# Antibody Fv design against a YchJ family protein

The target was a YchJ family protein from Actinomycetes, possibly a single domain of it: SPTTKALYRERISAFVVGDAGYLLRTWHPATRPARLDVEGTADGPRWTGLEILTTTGGSAFHAEGTVAFRAHYTTADGPGVQEEHSRFLRHEGLWVYHSAL

Starting Fv, with heavy (HC) and light (LC) chains each numbered sequentially: VH: QVQLVQSGAEVKKPGASVKLSCKASGFTSRYGTTSWVRQAPGQGLEWMGEIALRDGETNYAQKFQGRVTITADTSTSTAYMELSSLRSEDTAVYYCARGPGPPFPFLGSTVYHPFGSWGQGTLVTVSS VL: DIQMTQSPSSLSASVGDKVTITCHASQGINTLVAWYQQKPGKAPKPLIYAADELLSGVPSRFSGGGSGADYTLTISSLQPEDFATYYCQQHRRPPRTFGQGTKVEIK

The predicted pose of the binder on its target:
Amino acid sequence: SPTTKALYRERISAFVVGDAGYLLRTWHPATRPARLDVEGTADGPRWTGLEILTTTGGSAFHAEGTVAFRAHYTTADGPGVQEEHSRFLRHEGLWVYHSAL
Amino acid sequence: QVQLVQSGAEVKKPGASVKLSCKASGFTSRYGTTSWVRQAPGQGLEWMGEIALRDGETNYAQKFQGRVTITADTSTSTAYMELSSLRSEDTAVYYCARGPGPPFPFLGSTVYHPFGSWGQGTLVTVSS
Amino acid sequence: DIQMTQSPSSLSASVGDKVTITCHASQGINTLVAWYQQKPGKAPKPLIYAADELLSGVPSRFSGGGSGADYTLTISSLQPEDFATYYCQQHRRPPRTFGQGTKVEIK
């Protein structure tokens, strides 16, 4: 992806469809889990609001970027809000998720 | 919304154990958490413990540590709570409740959620 | 453990009154608080999560607020169906403790 915003949105989509391979390929090796078990079914989370709160860097010409987000969702277990201030780095020329700040 | 159906009322003597069940109808996310909350007659809500469905990790209130065991069987969508060494003070309605866990696989995420689904409650009476 | 202290323990109010219930945490909980309504013989019903987010289907007369260690639930104009006991609960970390409850009675 050309920007960290684009990568963030692609990773959300990959989670929804259960594409663990994409999530792992776009995860920095230093922080990547050995295995990622995701649910990509019709009864997974349903977004009711997805906000990018702030970003730094993350353009095609930057080496580092951050995205702060708030995702509102519902599941069969009820509603929730997930927040993170995520750090993205270049790894072998590509944007990857690194860690929370 | 998931519906939670609990096992029926129990009458026990002091020193006995009780094991309650909580069956979820419909599909629930493996990221969710099942909690047990009790309420003695005329009293408030008291959180006892929880089990995270993703990995089976449990957390118990210190008051119940050593007496409570919470387990889950994901193949039957059923959670269990066993309370041992019962005393008259354990007479209460016991609720199971579910809340969502974080749906996104990120490190360090903050999640805000209520217990969105509650069972109907199970009365356990401990009398000599 | 994080202790949650509600105030008041009970109150009497008339239909149409504004009611405010407070919840004090023994340390900051970063808005990780939920509020529940419970009527006699029933399981608690969630009203608010994340301090100020109303659940779907909850009347707009209910609102929440606060930050740090101090949080409120407000009912702007009390209705007959609002007579119940209200609980706050922190979700900052286990044990996910409840306040002791506030019983709202008709005057």
């Amino acid at each position: 992806s050309p920007t960290t915003k684009a990568l963030y949105r692609e990773r959300i989509s990959a989670f929804v469809v259960g594409d663990a391979g994409y999530l792992l390929r776009t995860w920095h090796p230093a922080t990547r889990p050995a295995r990622l078990d995701v649910e990509g079914t019709a009864d997974g989370p349903r977004w009711t609001g997805l906000e990018i709160l702030t970003t730094t860097g993350g353009s095609a010409f930057h080496a580092e970027g951050t995205v702060a987000f708030r995702a509102h969702y519902t599941t069969a277990d009820g509603p929730g809000v997930q927040e993170e201030h995520s750090r993205f780095l270049r790894h072998e020329g590509l944007w990857v998720y690194h860690s929370a700040l | 919304q998931v519906q939670l159906v609990q096992s029926g009322a129990e009458v026990k003597k002091p020193g006995a154990s009780v094991k309650l069940s909580c069956k979820a109808s419909g599909f629930t996310s493996r990221y969710g958490t099942t909690s047990w909350v009790r309420q003695a007659p005329g009293q408030g809500l008291e959180w006892m413990g929880e089990i995270a469905l993703r990995d089976g990790e449990t957390n118990y209130a210190q008051k119940f540590q050593g007496r409570v065991t919470i387990t889950a069987d994901t193949s039957t969508s059923t959670a269990y709570m066993e309370l041992s060494s019962l005393r008259s003070e354990d007479t209460a309605v016991y609720y199971c409740a579910r809340g969502p866990g974080p749906p996104f696989p990120f490190l360090g995420s903050t999640v805000y959620h209520p217990f969105g689904s509650w069972g109907q409650g199970t009365l356990v009476t401990v009398s000599s | 453990d994080i202790q949650m202290t509600q105030s008041p323990s009970s109150l009497s109010a008339s239909v149409g009154d504004k009611v405010t219930i407070t919840c004090h945490a023994s340390q900051g909980i970063n808005t990780l608080v939920a509020w529940y309504q419970q009527k006699p013989g029933k399981a608690p019903k969630p009203l608010i999560y994340a301090a100020d987010e109303l659940l779907s289907g909850v009347p707009s007369r209910f609102s929440g607020g606060g930050s740090g260690a101090d949080y409120t639930l407000t009912i702007s104009s009390l209705q007959p169906e609002d007579f119940a006991t209200y609980y706050c609960q922190q979700h900052r970390r286990p044990p996910r403790t409840f306040g002791q409850g506030t019983k709202v009675e008709i005057k």

Every structure and effect described here was computed, and none was measured.

## HC CDR3 around target Tyr73 and Gln82

The first candidate, leucine in place of HC Pro102, was predicted to bind about as well as the starting design. The proline had only grazed target Tyr73 and Gln82, while leucine rested against Gln82. That extra contact made little difference, and the start remained the reference, the design to beat.

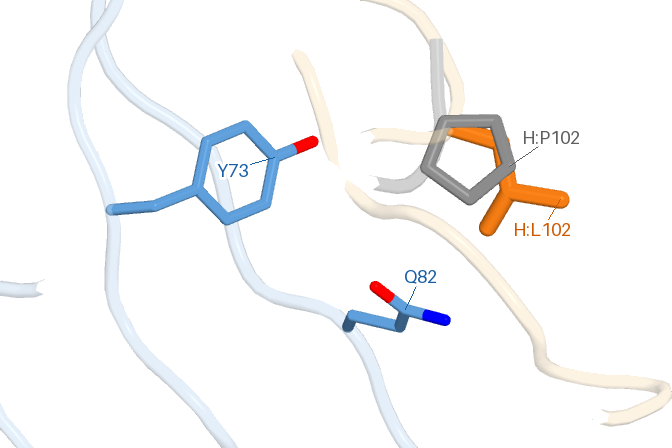
Leucine in place of HC Pro102 near target Tyr73 and Gln82, with the old side chain gray, the new one orange and target residues blue. Only one of the repeated predictions is pictured each time, with dashes for its possible hydrogen bonds; the description keeps to bonds found in a majority of the models.

Methionine in place of HC Pro100 was predicted to diminish binding. The proline had lain against target Tyr73, Asp77 and Gly78. This candidate gave no reliable pose, so contacts could not explain the loss.

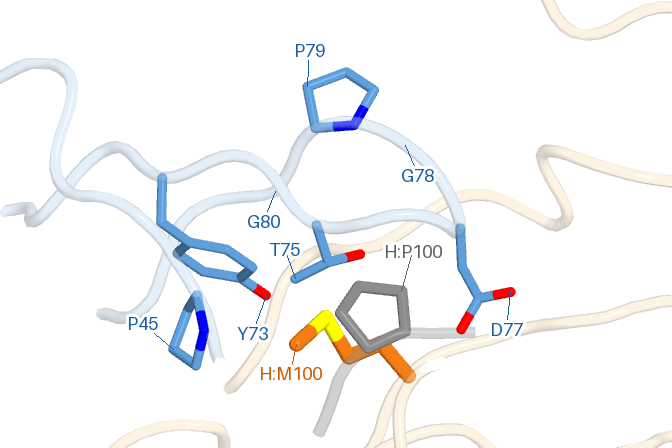
Methionine in place of HC Pro100, with target Tyr73, Asp77 and Gly78.

The next candidate combined valine in place of HC Pro102 with asparagine in place of HC Phe104, Leu107 and His113, and was predicted to bind better. The pose shifted. HC Val102 settled against target Pro45, Trp47 and Tyr73, with a backbone hydrogen bond to Gln82. HC 104 left target Ile12, Phe15, Trp47 and Gln82 to hydrogen-bond with Glu84. HC 107, previously against target Trp27 and Tyr97, kept Trp27 and also bonded to Glu84. HC 113 went from a marginal contact to a hydrogen bond with target Tyr73.

Amide donors plausibly suited the glutamate better than hydrophobic side chains had, although no single change could be credited. This became the reference.

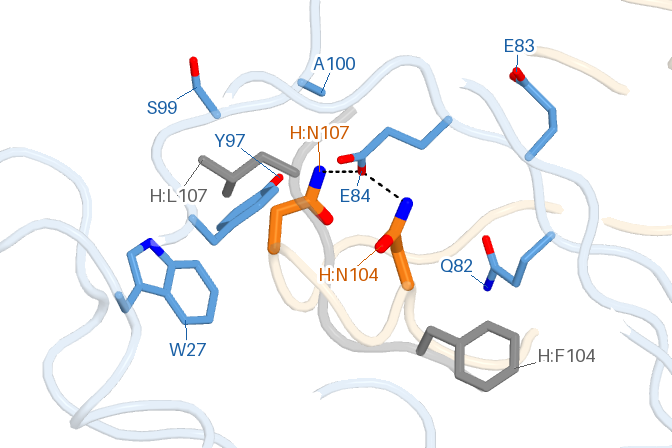
Asparagine in place of HC Phe104 and Leu107, with target Trp27, Gln82, Glu84 and Tyr97.

## HC CDR3 against the target's helix

Isoleucine in place of HC Pro105 was expected to enhance affinity. In the shifted pose, the proline had occupied the hydrophobic patch of target Ile12, Phe15 and Trp47. Isoleucine kept those contacts and added a backbone hydrogen bond to target Gln82. Proline lacks a backbone NH, so gaining one while staying hydrophobic may have been the benefit. The change was kept.

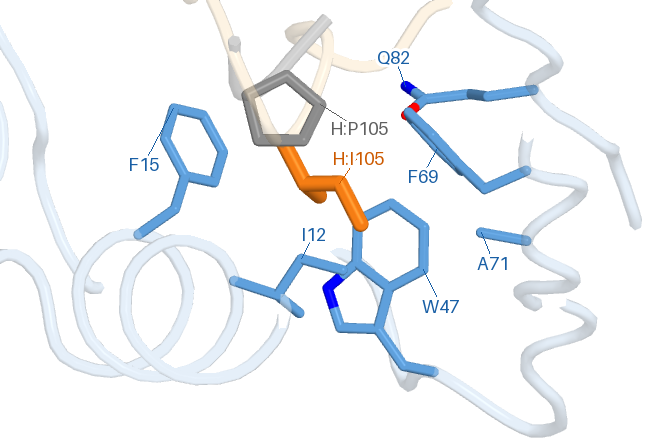
Isoleucine in place of HC Pro105, with target Ile12, Phe15, Trp47 and Gln82.

Methionine in place of HC Phe106 was predicted to boost binding. The ring had sat among target Tyr8, Ile12, Phe69, Glu84 and Tyr97, with a backbone hydrogen bond to Arg11. Methionine preserved all of this and also packed against target Arg11 and Phe88. A flexible chain probably fitted this pocket more easily than a rigid ring, and the candidate became the reference.

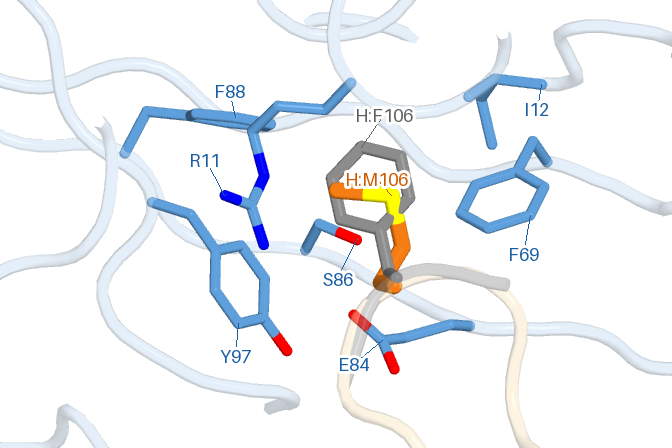
Methionine in place of HC Phe106, with target Arg11, Ile12, Phe69, Phe88 and Tyr97.

## LC CDR1 and the flanks of HC CDR3

With isoleucine in place of LC Thr31, predicted binding hardly moved. Losing the hydroxyl traded a hydrogen bond to target Arg70 for contact with Glu83, and LC Asp52 lost its salt bridge to Arg70. The exchange seemed roughly even, and threonine stayed.

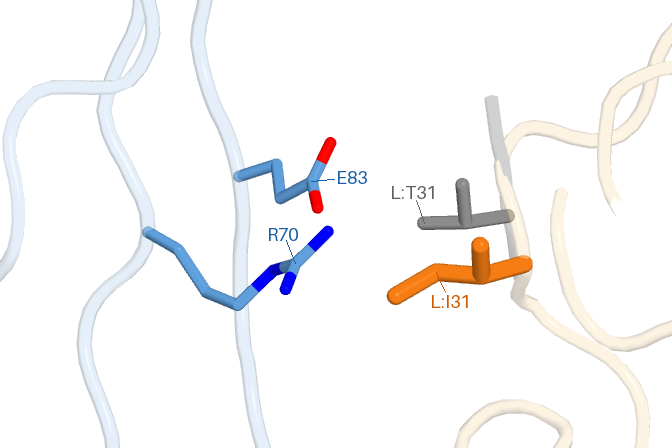
Isoleucine in place of LC Thr31, with target Arg70 and Glu83.

Arginine in place of HC Asn113 was expected to reduce affinity. It still hydrogen-bonded to target Tyr73, but the salt bridge from HC Arg98 to target Asp77 disappeared, as did the bond from HC Asn107 to target Glu84. The longer side chain may have unsettled the loop.

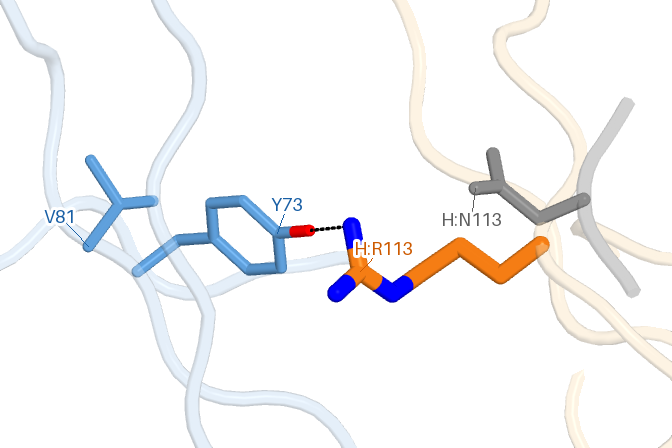
Arginine in place of HC Asn113, with target Tyr73 and Val81 and the old binder laid onto the new pose.

Methionine in place of HC Pro100, now on the current reference, was predicted to bind worse. Proline had touched target Thr75 and Asp77, whereas methionine reached only Asp77. LC Asp52 and Glu53 also lost their salt bridges to target Arg70. Both results at this position were consistent with proline's rigidity helping to shape the loop.

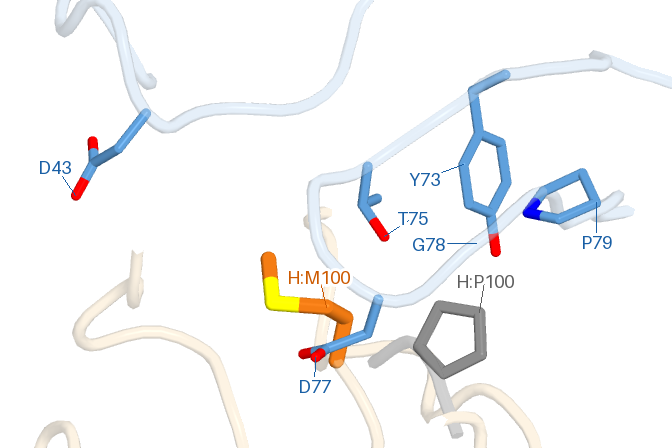
Methionine in place of HC Pro100, with target Tyr73, Thr75 and Asp77.

Leucine in place of HC Gly99, near the start of CDR3, was predicted to diminish binding. Glycine had just brushed target Asp77, and leucine found no lasting partner. HC Pro100 lost target Thr75 and HC Val111 lost target Gln82, suggesting that the loop needed glycine's small size or backbone freedom.

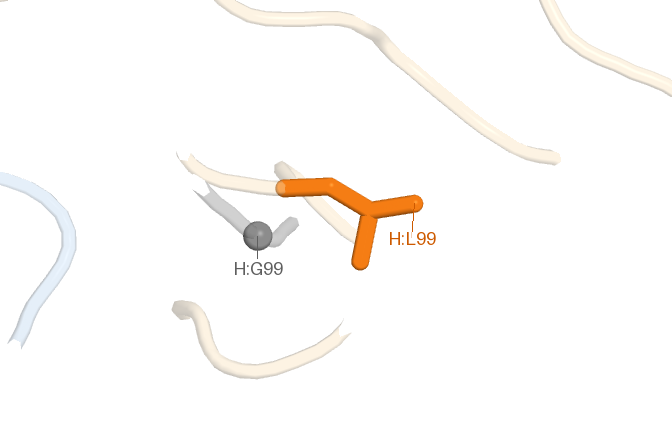
Leucine in place of HC Gly99, with no target residue close enough to be drawn.

## The middle of HC CDR3 and the surrounding contacts

One candidate carried proline in place of HC Val102, isoleucine in place of HC Met106, glycine in place of HC Asn107 and histidine in place of HC Asn113. It was predicted to bind far worse. The replaced residues had engaged target Pro45 and Tyr73, the pocket by Tyr8, and Trp27, Glu84 and Tyr97. No dependable pose emerged, so the loss could not be traced to any one change.

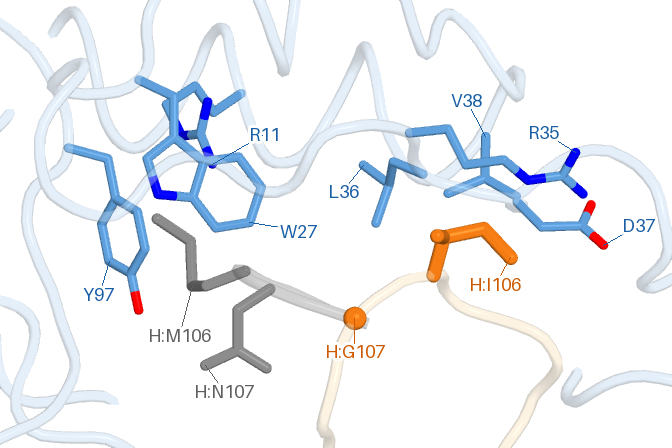
Isoleucine in place of HC Met106 and glycine in place of HC Asn107, laid onto the earlier pose, with target Arg11, Trp27 and Tyr97.

Leucine in place of HC Asn107 was expected to reduce affinity sharply. Asparagine had rested on target Trp27 and Tyr97 while hydrogen-bonding to Glu84 and Tyr97. Leucine held only Tyr97, through packing and a backbone bond, and HC Met106 slipped from target Arg11 and Phe88. Since leucine is similar in size, the missing amide was the likely cause.

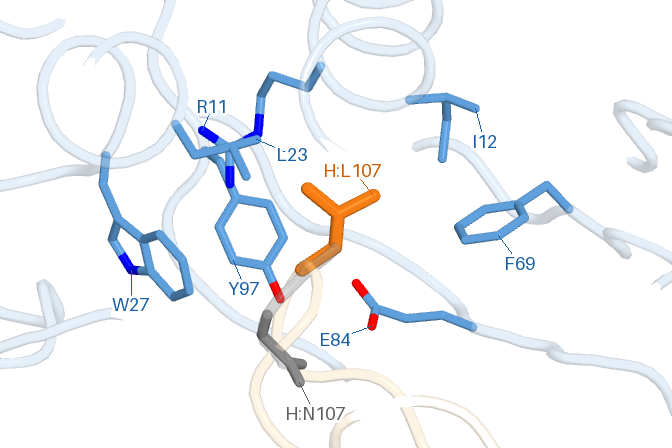
Leucine in place of HC Asn107, with target Trp27, Glu84 and Tyr97.

Another candidate had histidine in place of HC Tyr31, leucine in place of HC Ile105, lysine in place of LC Thr31 and serine in place of LC Tyr49. Its predicted binding was essentially unchanged. In CDR1, HC His31 kept target Gly44 and added Asp43. HC Leu105 retained the hydrophobic patch and the backbone bond to target Gln82, but lost Phe69. LC Lys31 put a like charge beside target Arg70 where there had been a hydrogen bond, and the framework residue LC Ser49 let go of target Pro79, Gly80 and Val81. Gains and losses may have cancelled, and nothing was carried forward.

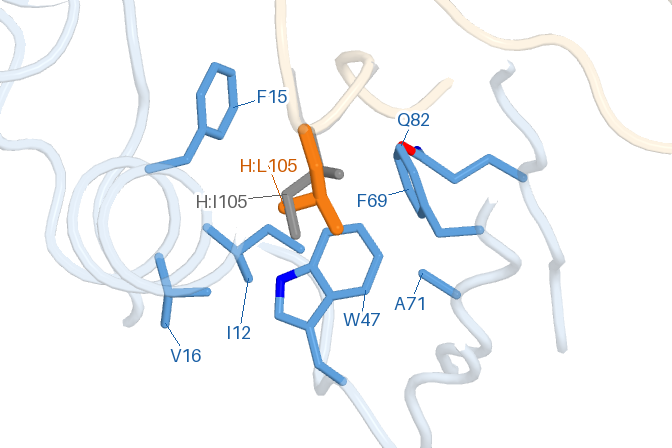
Leucine in place of HC Ile105, with target Ile12, Phe15, Trp47 and Phe69.

Tyrosine in place of HC Asn113 was predicted to bind worse. It exchanged the hydrogen bond to target Tyr73 for packing against Tyr73, Val81 and Gln82 and a bond to the Val81 backbone. However, HC Asn107 lost its bonds to target Glu84 and Tyr97. As with arginine, added bulk here appeared to disturb contacts further along the loop.

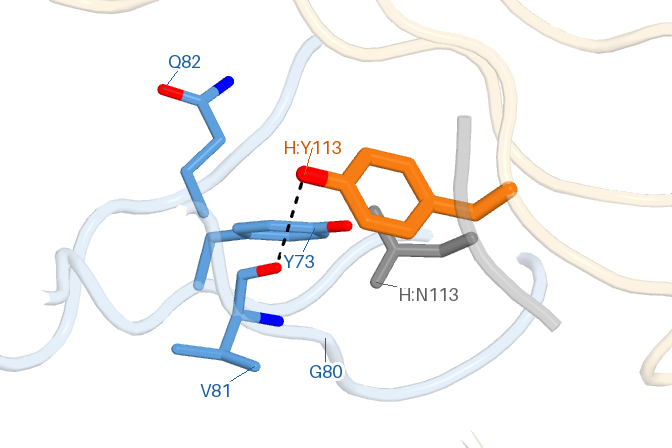
Tyrosine in place of HC Asn113, with target Tyr73, Val81 and Gln82.

Isoleucine in place of HC Thr28, phenylalanine in place of HC Met106, threonine in place of HC Asn107 and asparagine in place of LC Thr31 were together predicted to diminish binding greatly. HC 28, in CDR1, lost its faint contact with target Ala76 and Asp77. HC Phe106 gave up target Ile12, Glu84, Phe88 and the backbone bond to Arg11. HC Thr107 merely grazed the asparagine's former partners, and LC Asn31 did not hydrogen-bond to target Arg70. The losses at HC 106 and 107 matched earlier single changes, but were not isolated here.

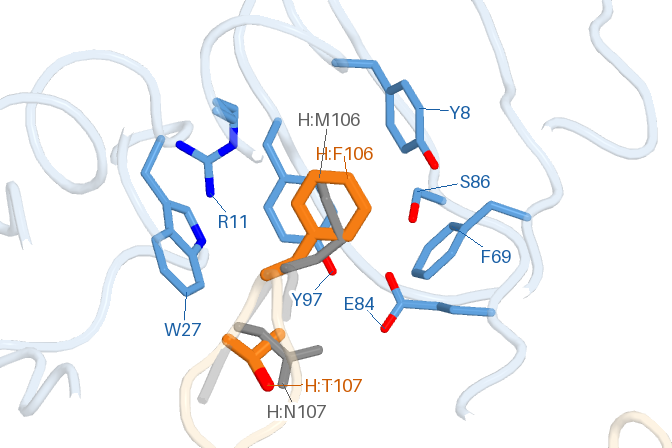
Phenylalanine in place of HC Met106 and threonine in place of HC Asn107, with target Tyr8, Arg11, Trp27, Glu84 and Tyr97.

## HC CDR3 beside target Arg11 and Tyr97

Glutamine in place of HC Met106 was predicted to boost binding. It packed less widely, keeping target Tyr8, Phe69 and Tyr97, but added a side-chain hydrogen bond to Arg11 alongside the backbone one. Elsewhere, HC Arg30 gained a salt bridge to target Asp37. Glutamine is unbranched near the backbone and flexible like methionine, and its polar tip probably suited the arginine. It became the reference.

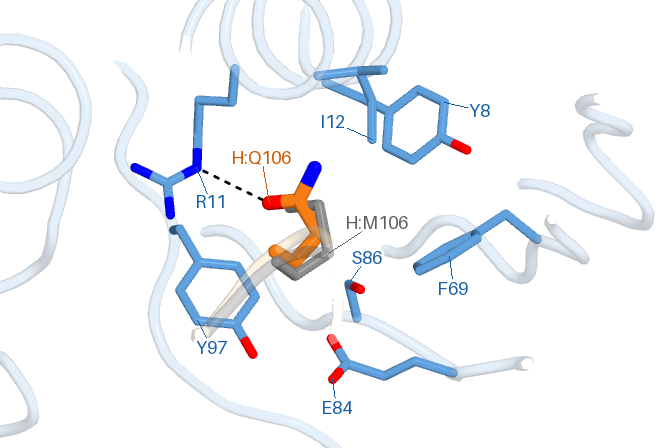
Glutamine in place of HC Met106, with target Tyr8, Arg11, Phe69 and Tyr97.

Isoleucine in place of HC Gln106 was expected to reduce affinity substantially. It touched the same aromatic residues plus target Ile12, but only the backbone bond to Arg11 survived, and HC Arg30 lost target Asp37. Methionine had been workable without an amide, so isoleucine's short, branched shape may also have mattered. Glutamine stayed.

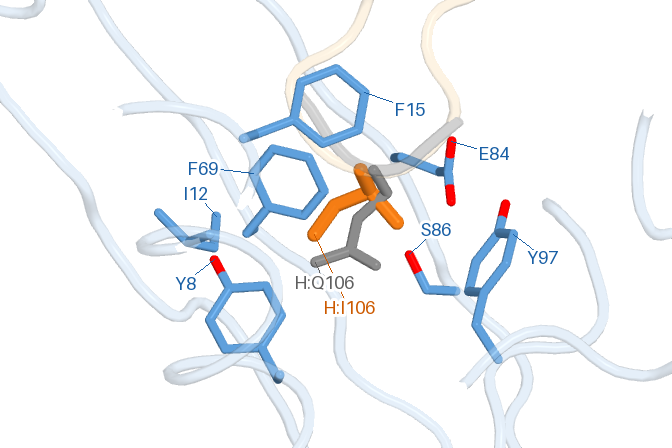
Isoleucine in place of HC Gln106, with target Tyr8, Ile12, Phe69 and Tyr97.

Tyrosine in place of HC Asn107 was predicted to bind much worse. The ring kept target Trp27 but lost Tyr97 and the hydrogen bond to Glu84. Its hydroxyl was presumably too far out to substitute for the compact amide, and the change was dropped.

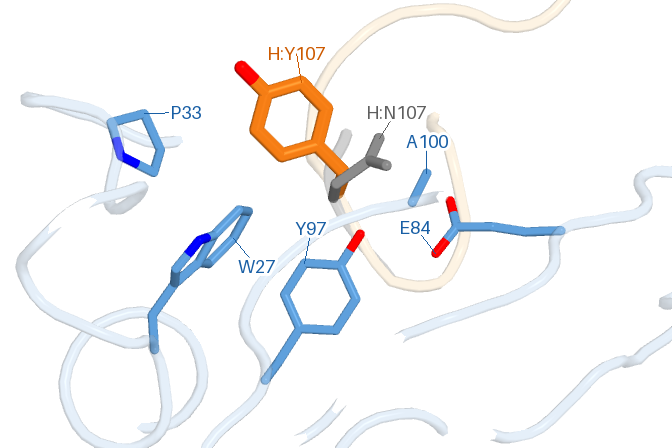
Tyrosine in place of HC Asn107, with target Trp27, Glu84 and Tyr97.

## The whole interface

The best design carried HC Val102, Asn104, Ile105, Gln106, Asn107 and Asn113, and was predicted to bind far better than the start, with a confidently modelled interface: VH: QVQLVQSGAEVKKPGASVKLSCKASGFTSRYGTTSWVRQAPGQGLEWMGEIALRDGETNYAQKFQGRVTITADTSTSTAYMELSSLRSEDTAVYYCARGPGVPNIQNGSTVYNPFGSWGQGTLVTVSS VL: DIQMTQSPSSLSASVGDKVTITCHASQGINTLVAWYQQKPGKAPKPLIYAADELLSGVPSRFSGGGSGADYTLTISSLQPEDFATYYCQQHRRPPRTFGQGTKVEIK

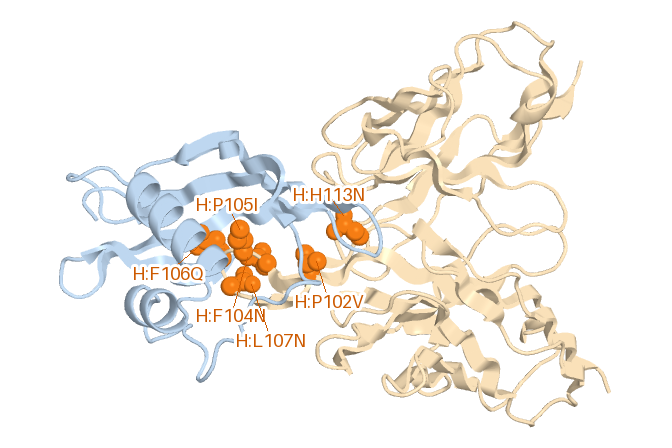
The final complex, with the target pale blue, the binder pale orange and side chains that differ from the start as orange spheres.

The predictions favored an interface carried by the middle of HC CDR3. HC 105 did best with an aliphatic residue against target Ile12, Phe15 and Trp47, with its backbone bonding to Gln82. HC 106 needed a long, flexible side chain, preferably glutamine reaching target Arg11. HC 107 needed asparagine to engage target Glu84 and Tyr97. HC Val102 and Asn104 fitted beside target Tyr73 and Glu84 respectively, though neither was tested alone.

On the flanks, the predictions favored keeping HC Gly99 and Pro100 near target Asp77, and a compact asparagine at HC 113 beside Tyr73. LC 31 appeared more tolerant. The changes to avoid were extra bulk at HC 99, 100 or 113, phenylalanine or isoleucine at HC 106, and leucine or tyrosine at HC 107.